Notebook: an antibody Fv against 7,8-dihydroneopterin aldolase

The target is 7,8-dihydroneopterin aldolase from Bacteroidales, an enzyme of folate biosynthesis; the chain used here may be one domain of it. The binder is an antibody Fv, with a heavy chain (HC) and a light chain (LC). Each chain is numbered straight along its sequence, not by an antibody scheme.

Target sequence: MQIELKQMKFYAYHGVMEQERKVGNNFLVDIGLETDAEQSVISDDLSDTISYADVFQIVQAEMQIPSKLLEHVCGRIISAIHERWETQVRSVDVRLAKLNPPFGGDVKEAAVRIKRVFQSV

Starting design: VH: QVQLQQPGADLVRPGVSVKLSCKASGYTFTSYYMNWVKQRPGQGLEWIGMINTEDGSTRLSQKFKDKATLTVDKSSSTAYMQLSSPTSEDSAVYYCARSYDPTRALEYWGQGTLVTVSA VL: DIVLTQSPASLTVSLGQRATISCRASKSLPPEYPYFLEWYQQKPGQPPKLLIYRLPLLASGIPARFSGSGSRTDFTLTINPVEADDVATYYCQQIQDGLRTFGGGTKLEIK

Structure prediction before any mutation:
Amino acid sequence: MQIELKQMKFYAYHGVMEQERKVGNNFLVDIGLETDAEQSVISDDLSDTISYADVFQIVQAEMQIPSKLLEHVCGRIISAIHERWETQVRSVDVRLAKLNPPFGGDVKEAAVRIKRVFQSV
Amino acid sequence: QVQLQQPGADLVRPGVSVKLSCKASGYTFTSYYMNWVKQRPGQGLEWIGMINTEDGSTRLSQKFKDKATLTVDKSSSTAYMQLSSPTSEDSAVYYCARSYDPTRALEYWGQGTLVTVSA
Amino acid sequence: DIVLTQSPASLTVSLGQRATISCRASKSLPPEYPYFLEWYQQKPGQPPKLLIYRLPLLASGIPARFSGSGSRTDFTLTINPVEADDVATYYCQQIQDGLRTFGGGTKLEIK
């Protein structure tokens, strides 16, 4: 089963330039989760599913902490989601886009995408 | 299920080094950090340090740099903390606790080992 | 090193009321790091239990009557409403550069 959160918008302070970490920018986050937890398909029980509201709050918490590199932020988001659902999540796919990046070109966004697959114990 | 097993008690003579164990099960041992926490009877918690279970590198609080040595045995999924030259001030419960990385919470704890240093 | 000072040292409340526990840092935590403040609950004879991490996230299985807030030097754990199961000692902890420091603890009792 795949759970998706798309186009989550945040104002955040990630960037290699010091001014970026002071002024901030708009970011978009896309998340895809793969899970083996099929019980909610049958039970209609909230305890049998990964709450996308909880996923959003975890992403928000990591986005509030500045990093220089977007891949470092993606790594923190992946780690936070896997920590929260260690046994339920098979993979986390994160795309983090900085909108209107401040390097002088006419570029709509600069993005990093990382997918991590977790092995069972 | 994640479990951290610690012996319940250890009686130690002053000056004789003691090595406390924390055996992990239910997860990939080398993918997580192991932390150690001290609690004297009726008192608060003190973080001793952590070890990267993959490469054996450590971070210790300044207070414990000359007191504690952290090691691991990957083959048995066991973390160790050695107390050098124990005194009565080292009598405490010692917990091991797993963290996902150095900035993550101590989500899983052992039951603690009560170390008693006989006067 | 950052010292965390908790107040009060002991707190007695009635069931159903609000309990408020304070944690003060000896230095202002960097604006980007207030989210490295955590709260732990410890009952007698048990190891500590995580309540709040990445301020204000709740740990798995922790009821919403627990909440954390604060910034810079002043942080608060709120329990509202207080239930009988909440009798315990509560510790704040901060993480900076991979180093952790606990507060001195606050004991909660019910009258």

Every structure and every binding outcome in these notes is computed, and none has been measured.

The starting design sits on two helical stretches of the target, Q57 to Q64 and R76 to R84, and on the loop residues beside them, I65 and E86. The heavy chain faces a strongly acidic patch. HC R98 forms a salt bridge with target E86, which also takes a hydrogen bond from or to HC Y32. HC R104 forms a salt bridge with target E62 and hydrogen-bonds to the backbone of target R76. HC Y100 lies against target S79, H82 and E83, with a hydrogen bond to H82. HC E107 sits near target E83, acid beside acid. The light chain covers a greasier edge: LC L57 rests on target Q57, I58 and A61, while LC Y35, F36 and R54 gather around I65. LC Y35 also hydrogen-bonds to target Q64, and LC R54 pairs with target E62.

1. The first candidate carries LC Y53→H. Y53 is a framework residue beside CDR-L2 that only grazes target I58, E83 and R84. The LC Y53→H variant is predicted to be no different from the working design in binding, so the working design stays as it is. H53 makes no steady contact with the target. The old tyrosine contributes little here, which probably explains why losing its ring costs nothing visible.

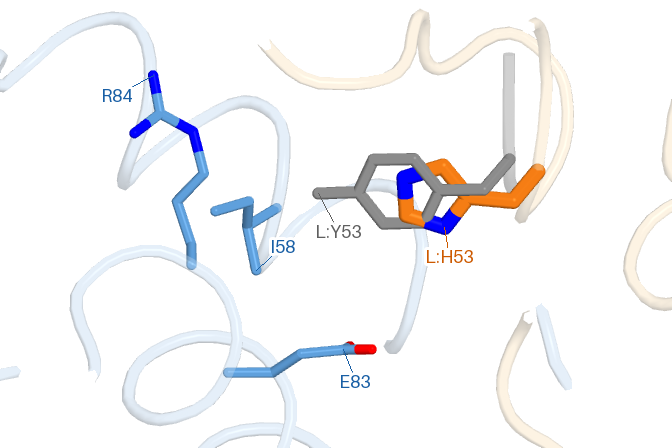
LC Y53→H beside target residues I58, E83 and R84, with the old side chain in gray, the new one in orange and the target in blue. In every panel, a dashed line is a polar contact in that particular model; only those that persist from model to model count as bonds in the text.

2. This candidate carries HC A105→P, in CDR-H3. A105 brushes target E83 and touches nothing else. Bottom line on HC A105→P: improved predicted binding, and P105 is carried forward. The proline now rests against E83. Its larger side chain likely covers more of that residue than alanine's single methyl group can.

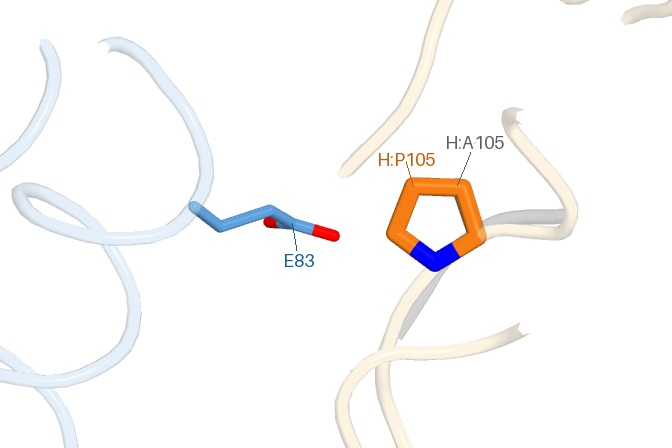
HC A105→P in CDR-H3, shown with target residue E83.

3. Two mutations come together, HC R104→A / LC Y35→L. In the working design, R104 forms salt bridges with target E62 and E83, hydrogen-bonds to the backbone of target R76, and lies along A80 and E83. LC Y35, in CDR-L1, rests on target Q64 and I65. Carrying HC R104→A / LC Y35→L, the complex with the target appears far less stable in the prediction, and neither mutation is kept. The model gives no dependable placement, so there are no new contacts to read. Alanine has no charge to offer the two glutamates, a likely part of the loss, but this pair cannot show what LC Y35→L does alone.

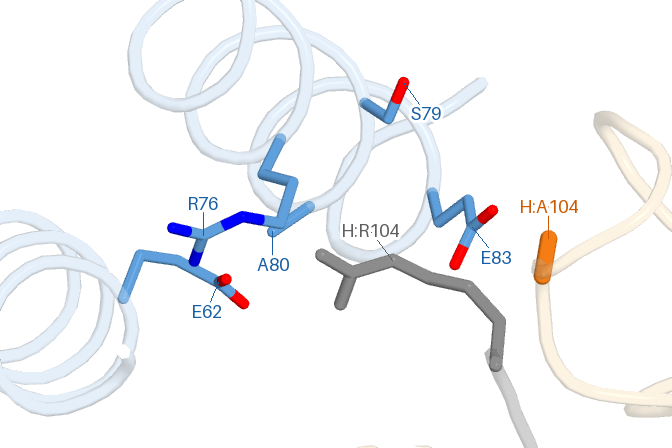
HC R104→A, shown with target residues E62, R76, S79, A80 and E83.

4. HC R104→K tests the same position with the positive charge retained. The arginine it replaces still holds target E62 and E83 and the backbone of R76. On the matter of HC R104→K, predicted binding suffers badly, and R104 stays. Again the model settles on no reliable pose. Charge alone does not seem to be enough; arginine's broader charged group is probably better able to serve several partners at once.

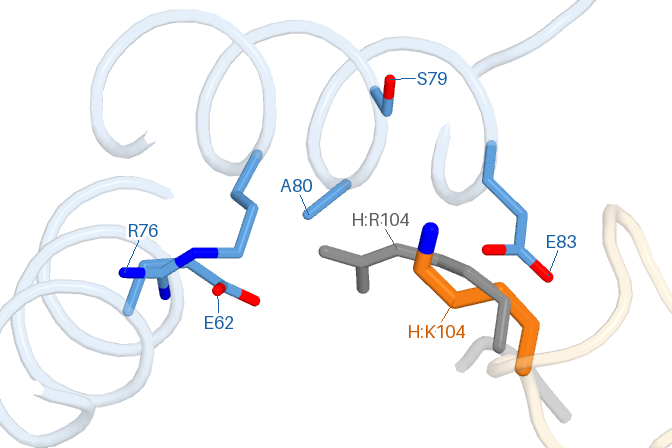
HC R104→K, shown with target residues E62, R76, S79, A80 and E83.

5. The next candidate joins HC P105→A, which returns that position to its starting residue, with LC Y35→H. P105 rests against target E83, and LC Y35 against target Q64 and I65. In comparison to the working design, the binder carrying HC P105→A / LC Y35→H shows no change in predicted affinity for the target, and the working design keeps P105 and Y35. A105 goes back to grazing E83, while H35 still covers Q64 and I65. LC E32, not mutated, now also touches target P66. Histidine, another flat aromatic ring, appears able to fill the tyrosine's place. Whether it offsets a cost from losing P105 is not something the pair can tell.

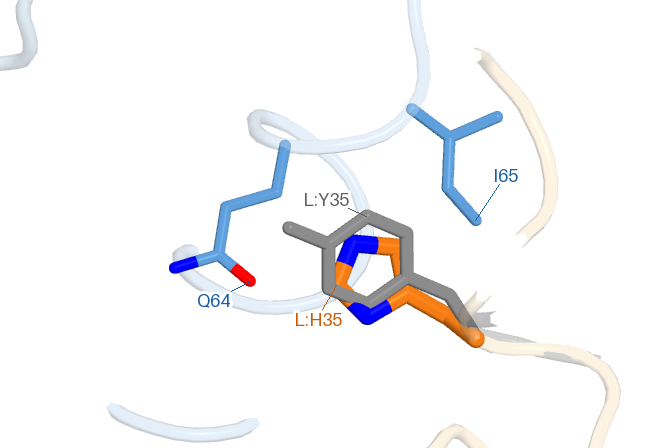
LC Y35→H in CDR-L1, shown with target residues Q64 and I65.

6. This candidate carries HC Y100→W. Y100, in CDR-H3, lies against target S79, H82 and E83 and hydrogen-bonds to H82. The HC Y100→W variant is predicted to be a far weaker binder than the working design, and Y100 stays. No trustworthy pose emerges, so the new contacts are unknown. Tryptophan keeps an aromatic surface but is bulkier and lacks the tyrosine hydroxyl; either difference could matter in this spot.

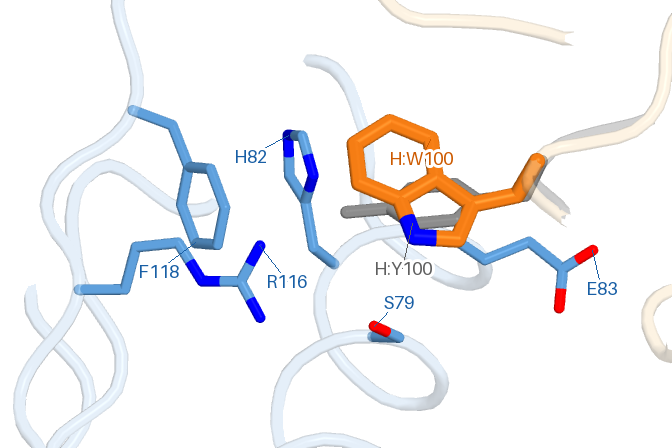
HC Y100→W, the variant laid onto the earlier design's pose, with target residues S79, H82, E83, R116 and F118.

7. HC Y100→S goes the other way in size, replacing the tyrosine that covers target S79, H82 and E83 with a small side chain that still has a hydroxyl. Bottom line on HC Y100→S: much poorer predicted binding, and Y100 stays. The model again finds no placement worth reading. Serine has no ring to spread over the helix, which is the likeliest source of the loss.

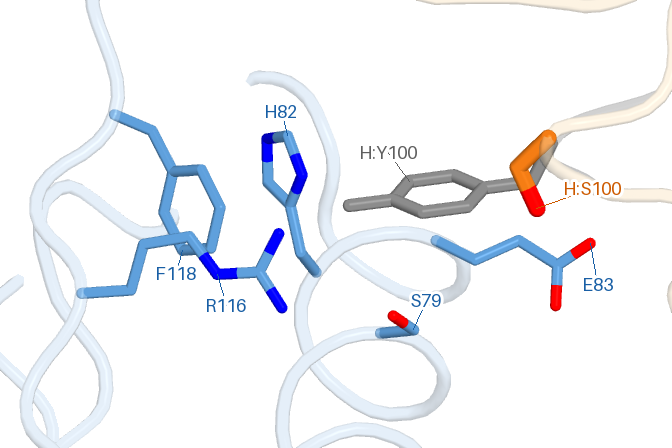
HC Y100→S, the variant laid onto the earlier design's pose, with target residues S79, H82, E83, R116 and F118.

8. HC Y27→R falls in CDR-H1, at the rim of the interface, where Y27 lightly touches target E86 and V121. Carrying HC Y27→R, the complex with the target appears far less stable in the prediction, and the mutation is dropped. A positive charge near E86 might look attractive on paper, yet the model yields no dependable pose. The slight contacts of Y27 do not explain so large a drop, and the cause stays open.

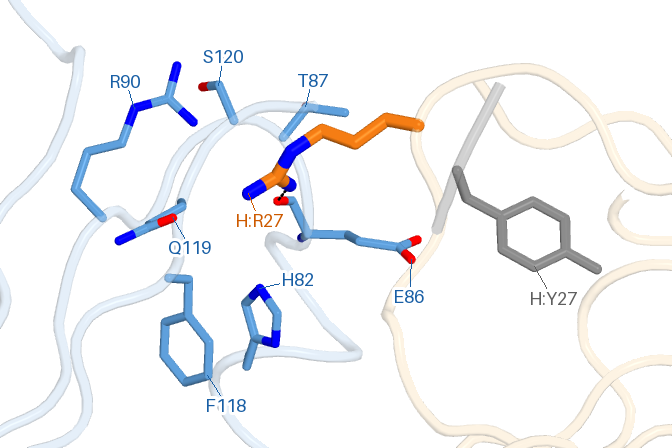
HC Y27→R, shown with target residues H82, E86, T87, R90, F118, Q119 and S120.

9. The pair here is HC R104→I / LC L57→I. R104 holds target E62, E83 and the backbone of R76; LC L57, in CDR-L2, rests on target Q57, I58 and A61. On the matter of HC R104→I / LC L57→I, predicted binding suffers badly, and both old residues stay. There is no reliable pose to inspect. Isoleucine at HC 104 is bulky but uncharged, so it cannot pair with the glutamates, a probable contributor. The effect of LC L57→I remains hidden behind it.

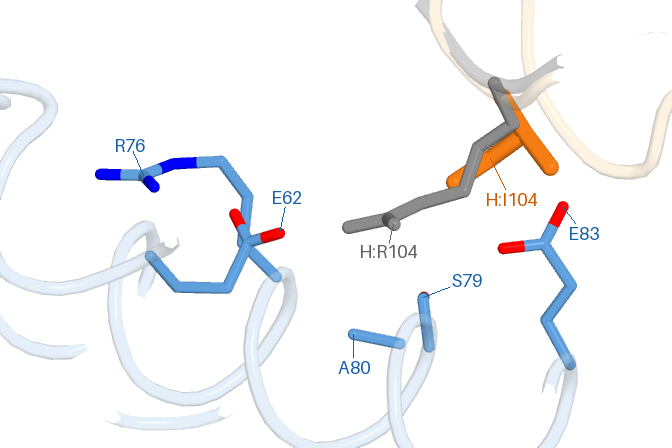
HC R104→I, the variant laid onto the earlier design's pose, with target residues E62, R76, S79, A80 and E83.

10. HC T28→S trims one methyl group in CDR-H1, where T28 just reaches target V121. In comparison to the working design, the binder carrying HC T28→S shows no change in predicted affinity for the target, and T28 is retained. S28 makes the same slight contact with V121. Such a small change in size at a marginal contact is likely to matter little.

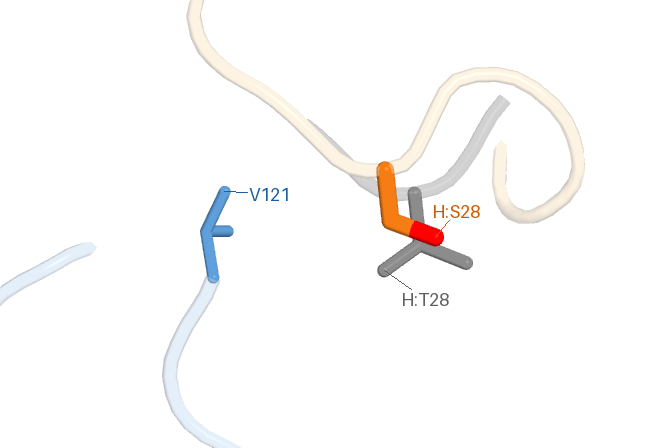
HC T28→S in CDR-H1, shown with target residue V121.

11. HC R104→Y puts an aromatic ring where the arginine bridges target E62 and E83 and hydrogen-bonds to the backbone of R76. The HC R104→Y variant is predicted to be a far weaker binder than the working design, so R104 stays. The model offers no dependable pose. Tyrosine is large and can hydrogen-bond, but it is neutral, and it probably cannot replace a positive charge between two acids.

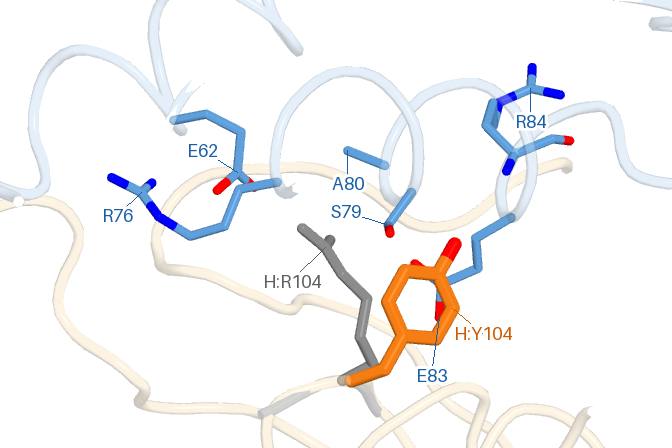
HC R104→Y, the variant laid onto the earlier design's pose, with target residues E62, R76, S79, A80, E83 and R84.

12. HC Y100→T returns to the tyrosine that lies on target S79, H82 and E83 and hydrogen-bonds to H82. Bottom line on HC Y100→T: much poorer predicted binding, and Y100 stays. No new contacts can be read, for want of a trustworthy pose. Threonine, like serine, carries a hydroxyl without a ring, so a hydroxyl by itself is apparently not sufficient here.

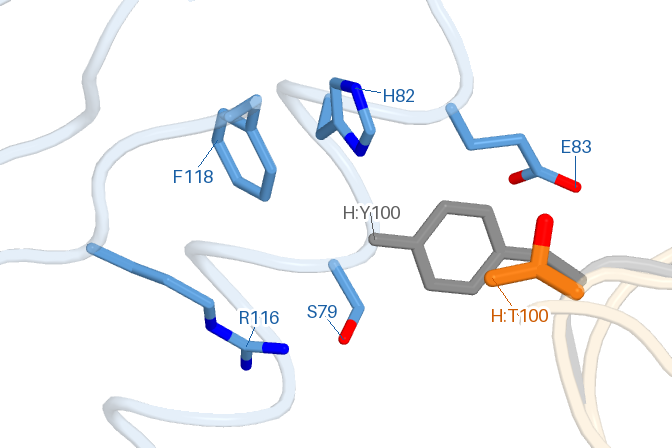
HC Y100→T, the variant laid onto the earlier design's pose, with target residues S79, H82, E83, R116 and F118.

13. HC E107→R reverses a charge in CDR-H3. E107 sits close to target E83, two negative side chains facing each other. Carrying HC E107→R, the complex with the target appears more stable in the prediction, and R107 joins P105 in the working design. R107 lies against E83 and forms a salt bridge with it, while HC R104 gives up its own salt bridge to E83. Swapping a repulsion for an attraction is the likely reason for the gain.

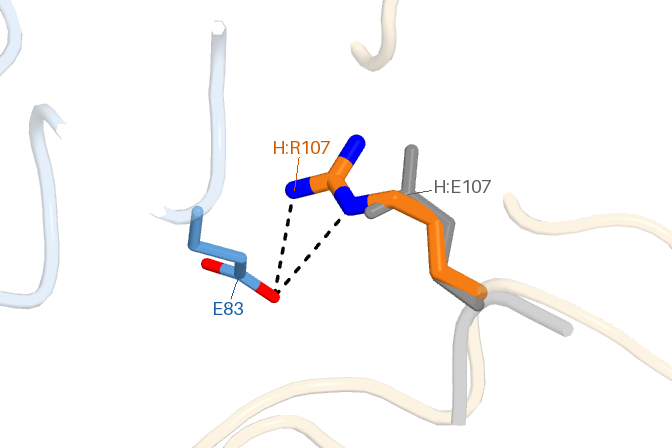
HC E107→R in CDR-H3, shown with target residue E83.

14. Two light-chain mutations arrive together, LC Y53→K / LC S60→E. Y53 grazes target I58, E83 and R84, and S60, in CDR-L2, grazes R84. On the matter of LC Y53→K / LC S60→E, predicted binding suffers badly, and neither is kept. E60 does gain a salt bridge with R84, but K53 sits near that same arginine, like charge to like, and LC R54 now crowds target R76 in the same way. On the heavy chain, R104 loses its contact with S79, P105 its contact with E83, and R107 its salt bridge to E83. One new salt bridge probably does not repay those losses; the pair leaves the blame unassigned.

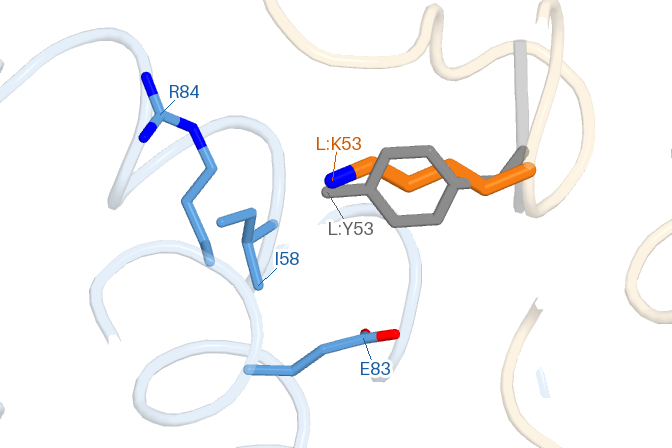
LC Y53→K, shown with target residues I58, E83 and R84.

15. This candidate combines HC Y27→A / HC R98→Y. Y27 has no steady target contact in the working design, whereas R98, in CDR-H3, forms the salt bridge with target E86. In comparison to the working design, the binder carrying HC Y27→A / HC R98→Y shows a large loss of predicted affinity for the target, and both mutations are dropped. The binder shifts on the target. A27 only skims S120 and V121, and Y98 finds no steady partner. HC Y100 moves onto E86 with a hydrogen bond and leaves S79, HC D101 hydrogen-bonds to S79, and HC Y32 loses its contacts with E86. Losing the positive charge opposite E86 is a plausible cause, though the two mutations are not separated.

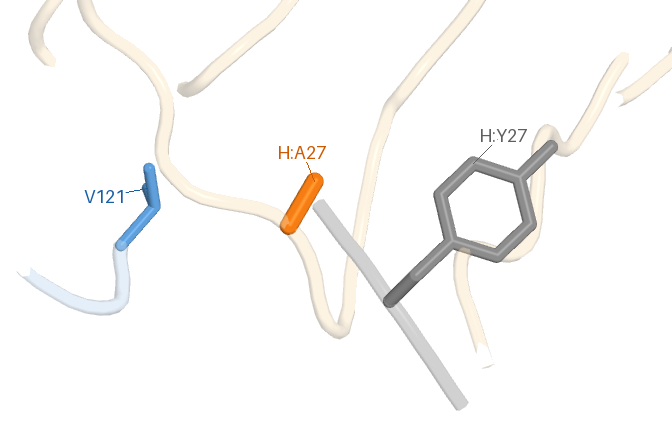
HC Y27→A in CDR-H1, shown with target residue V121.

16. The light chain changes twice here, LC P34→E / LC P56→L. P34, in CDR-L1, rests on target I65; P56, in CDR-L2, has no steady target contact. The LC P34→E / LC P56→L variant is predicted to be a stronger binder than the working design, and both mutations are carried forward. Neither new side chain holds a steady contact, and the touch on I65 is gone. What returns is the salt bridge between HC R104 and target E83. That may help, but the direct contacts do not explain the gain, nor show which mutation matters.

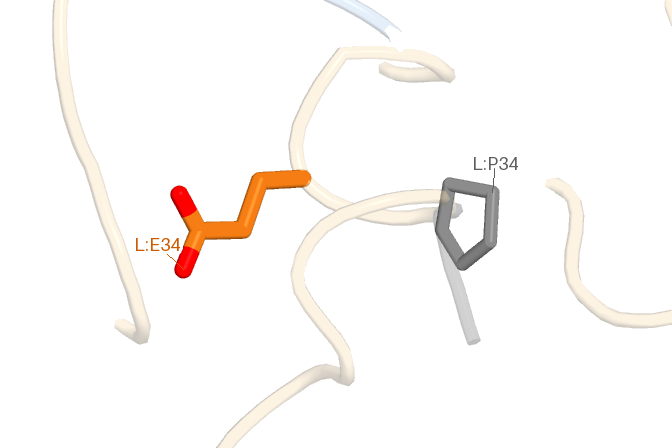
LC P34→E in CDR-L1, the old binder laid onto the new pose, with no target residue close enough to be drawn.

17. The pair is HC Y100→D / LC L57→R. Y100 covers target S79, H82 and E83 and hydrogen-bonds to H82; LC L57 rests on target Q57, I58 and A61. Bottom line on HC Y100→D / LC L57→R: much poorer predicted binding, and both old residues stay. The model gives no reliable pose. Aspartate removes the ring and places a negative charge near E83, a likely part of the problem, while the share due to LC L57→R cannot be told.

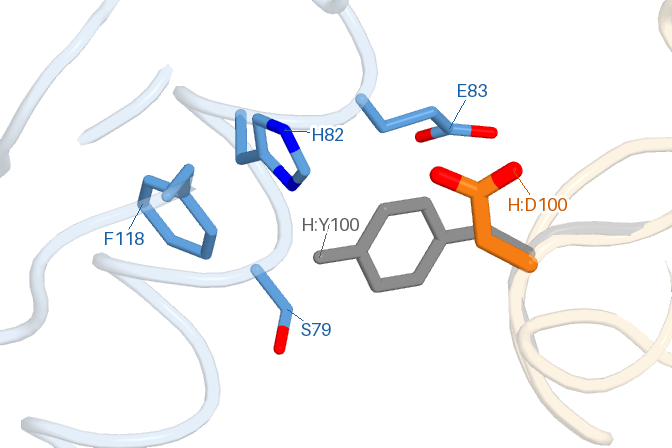
HC Y100→D, the variant laid onto the earlier design's pose, with target residues S79, H82, E83 and F118.

The best design overall is the one from candidate 16. It differs from the start by HC A105→P, HC E107→R, LC P34→E and LC P56→L, and it is predicted to bind far more strongly than the starting design.

Final design: VH: QVQLQQPGADLVRPGVSVKLSCKASGYTFTSYYMNWVKQRPGQGLEWIGMINTEDGSTRLSQKFKDKATLTVDKSSSTAYMQLSSPTSEDSAVYYCARSYDPTRPLRYWGQGTLVTVSA VL: DIVLTQSPASLTVSLGQRATISCRASKSLPPEYEYFLEWYQQKPGQPPKLLIYRLLLLASGIPARFSGSGSRTDFTLTINPVEADDVATYYCQQIQDGLRTFGGGTKLEIK

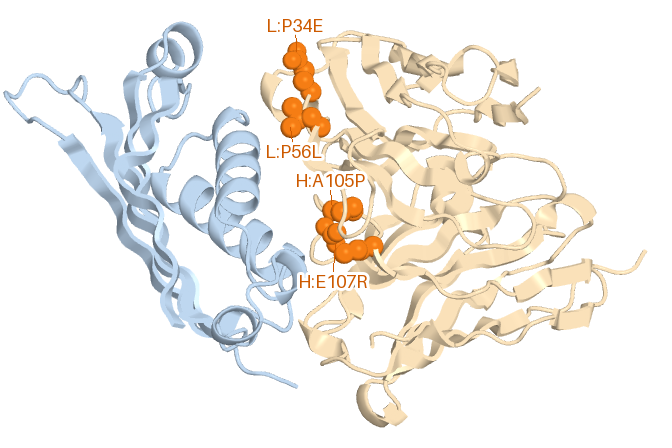
The whole final complex, with the target in pale blue, the binder in pale orange and the side chains that differ from the start as orange spheres.

What this target wants from a binder, as far as the predictions go, is positive charge set among its acids, with an aromatic anchor between. HC 104 carries the most: it favors arginine, which reaches E62, E83 and the backbone of R76, and lysine, tyrosine, alanine and isoleucine all fare far worse there, the last two tested alongside a light-chain change. HC 100 favors tyrosine, with both its ring and its hydroxyl; tryptophan, serine and threonine each fall far short, as does aspartate in a pair. HC 107 favors arginine over glutamate, because target E83 lies opposite. HC 98 probably wants its arginine for E86, though its only test came with a second mutation.

Proline at HC 105 is favored over alanine beside E83, but the margin is uncertain, since alanine paired with LC Y35→H does about as well. LC 35 seems to accept tyrosine or histidine against Q64 and I65. LC L57 suits the greasy patch of I58 and A61, though it was never tested by itself. At the rim, HC 28 tolerates serine and LC 53 tolerates histidine, but HC 27 does not tolerate arginine, for reasons the contacts leave unclear.

The predictions advise against acids facing E83, against neutral residues in place of HC R104, and against adding charge around R84 at the cost of the heavy-chain contacts. The gain from LC E34 and L56 is best kept as a pair until each is tried alone.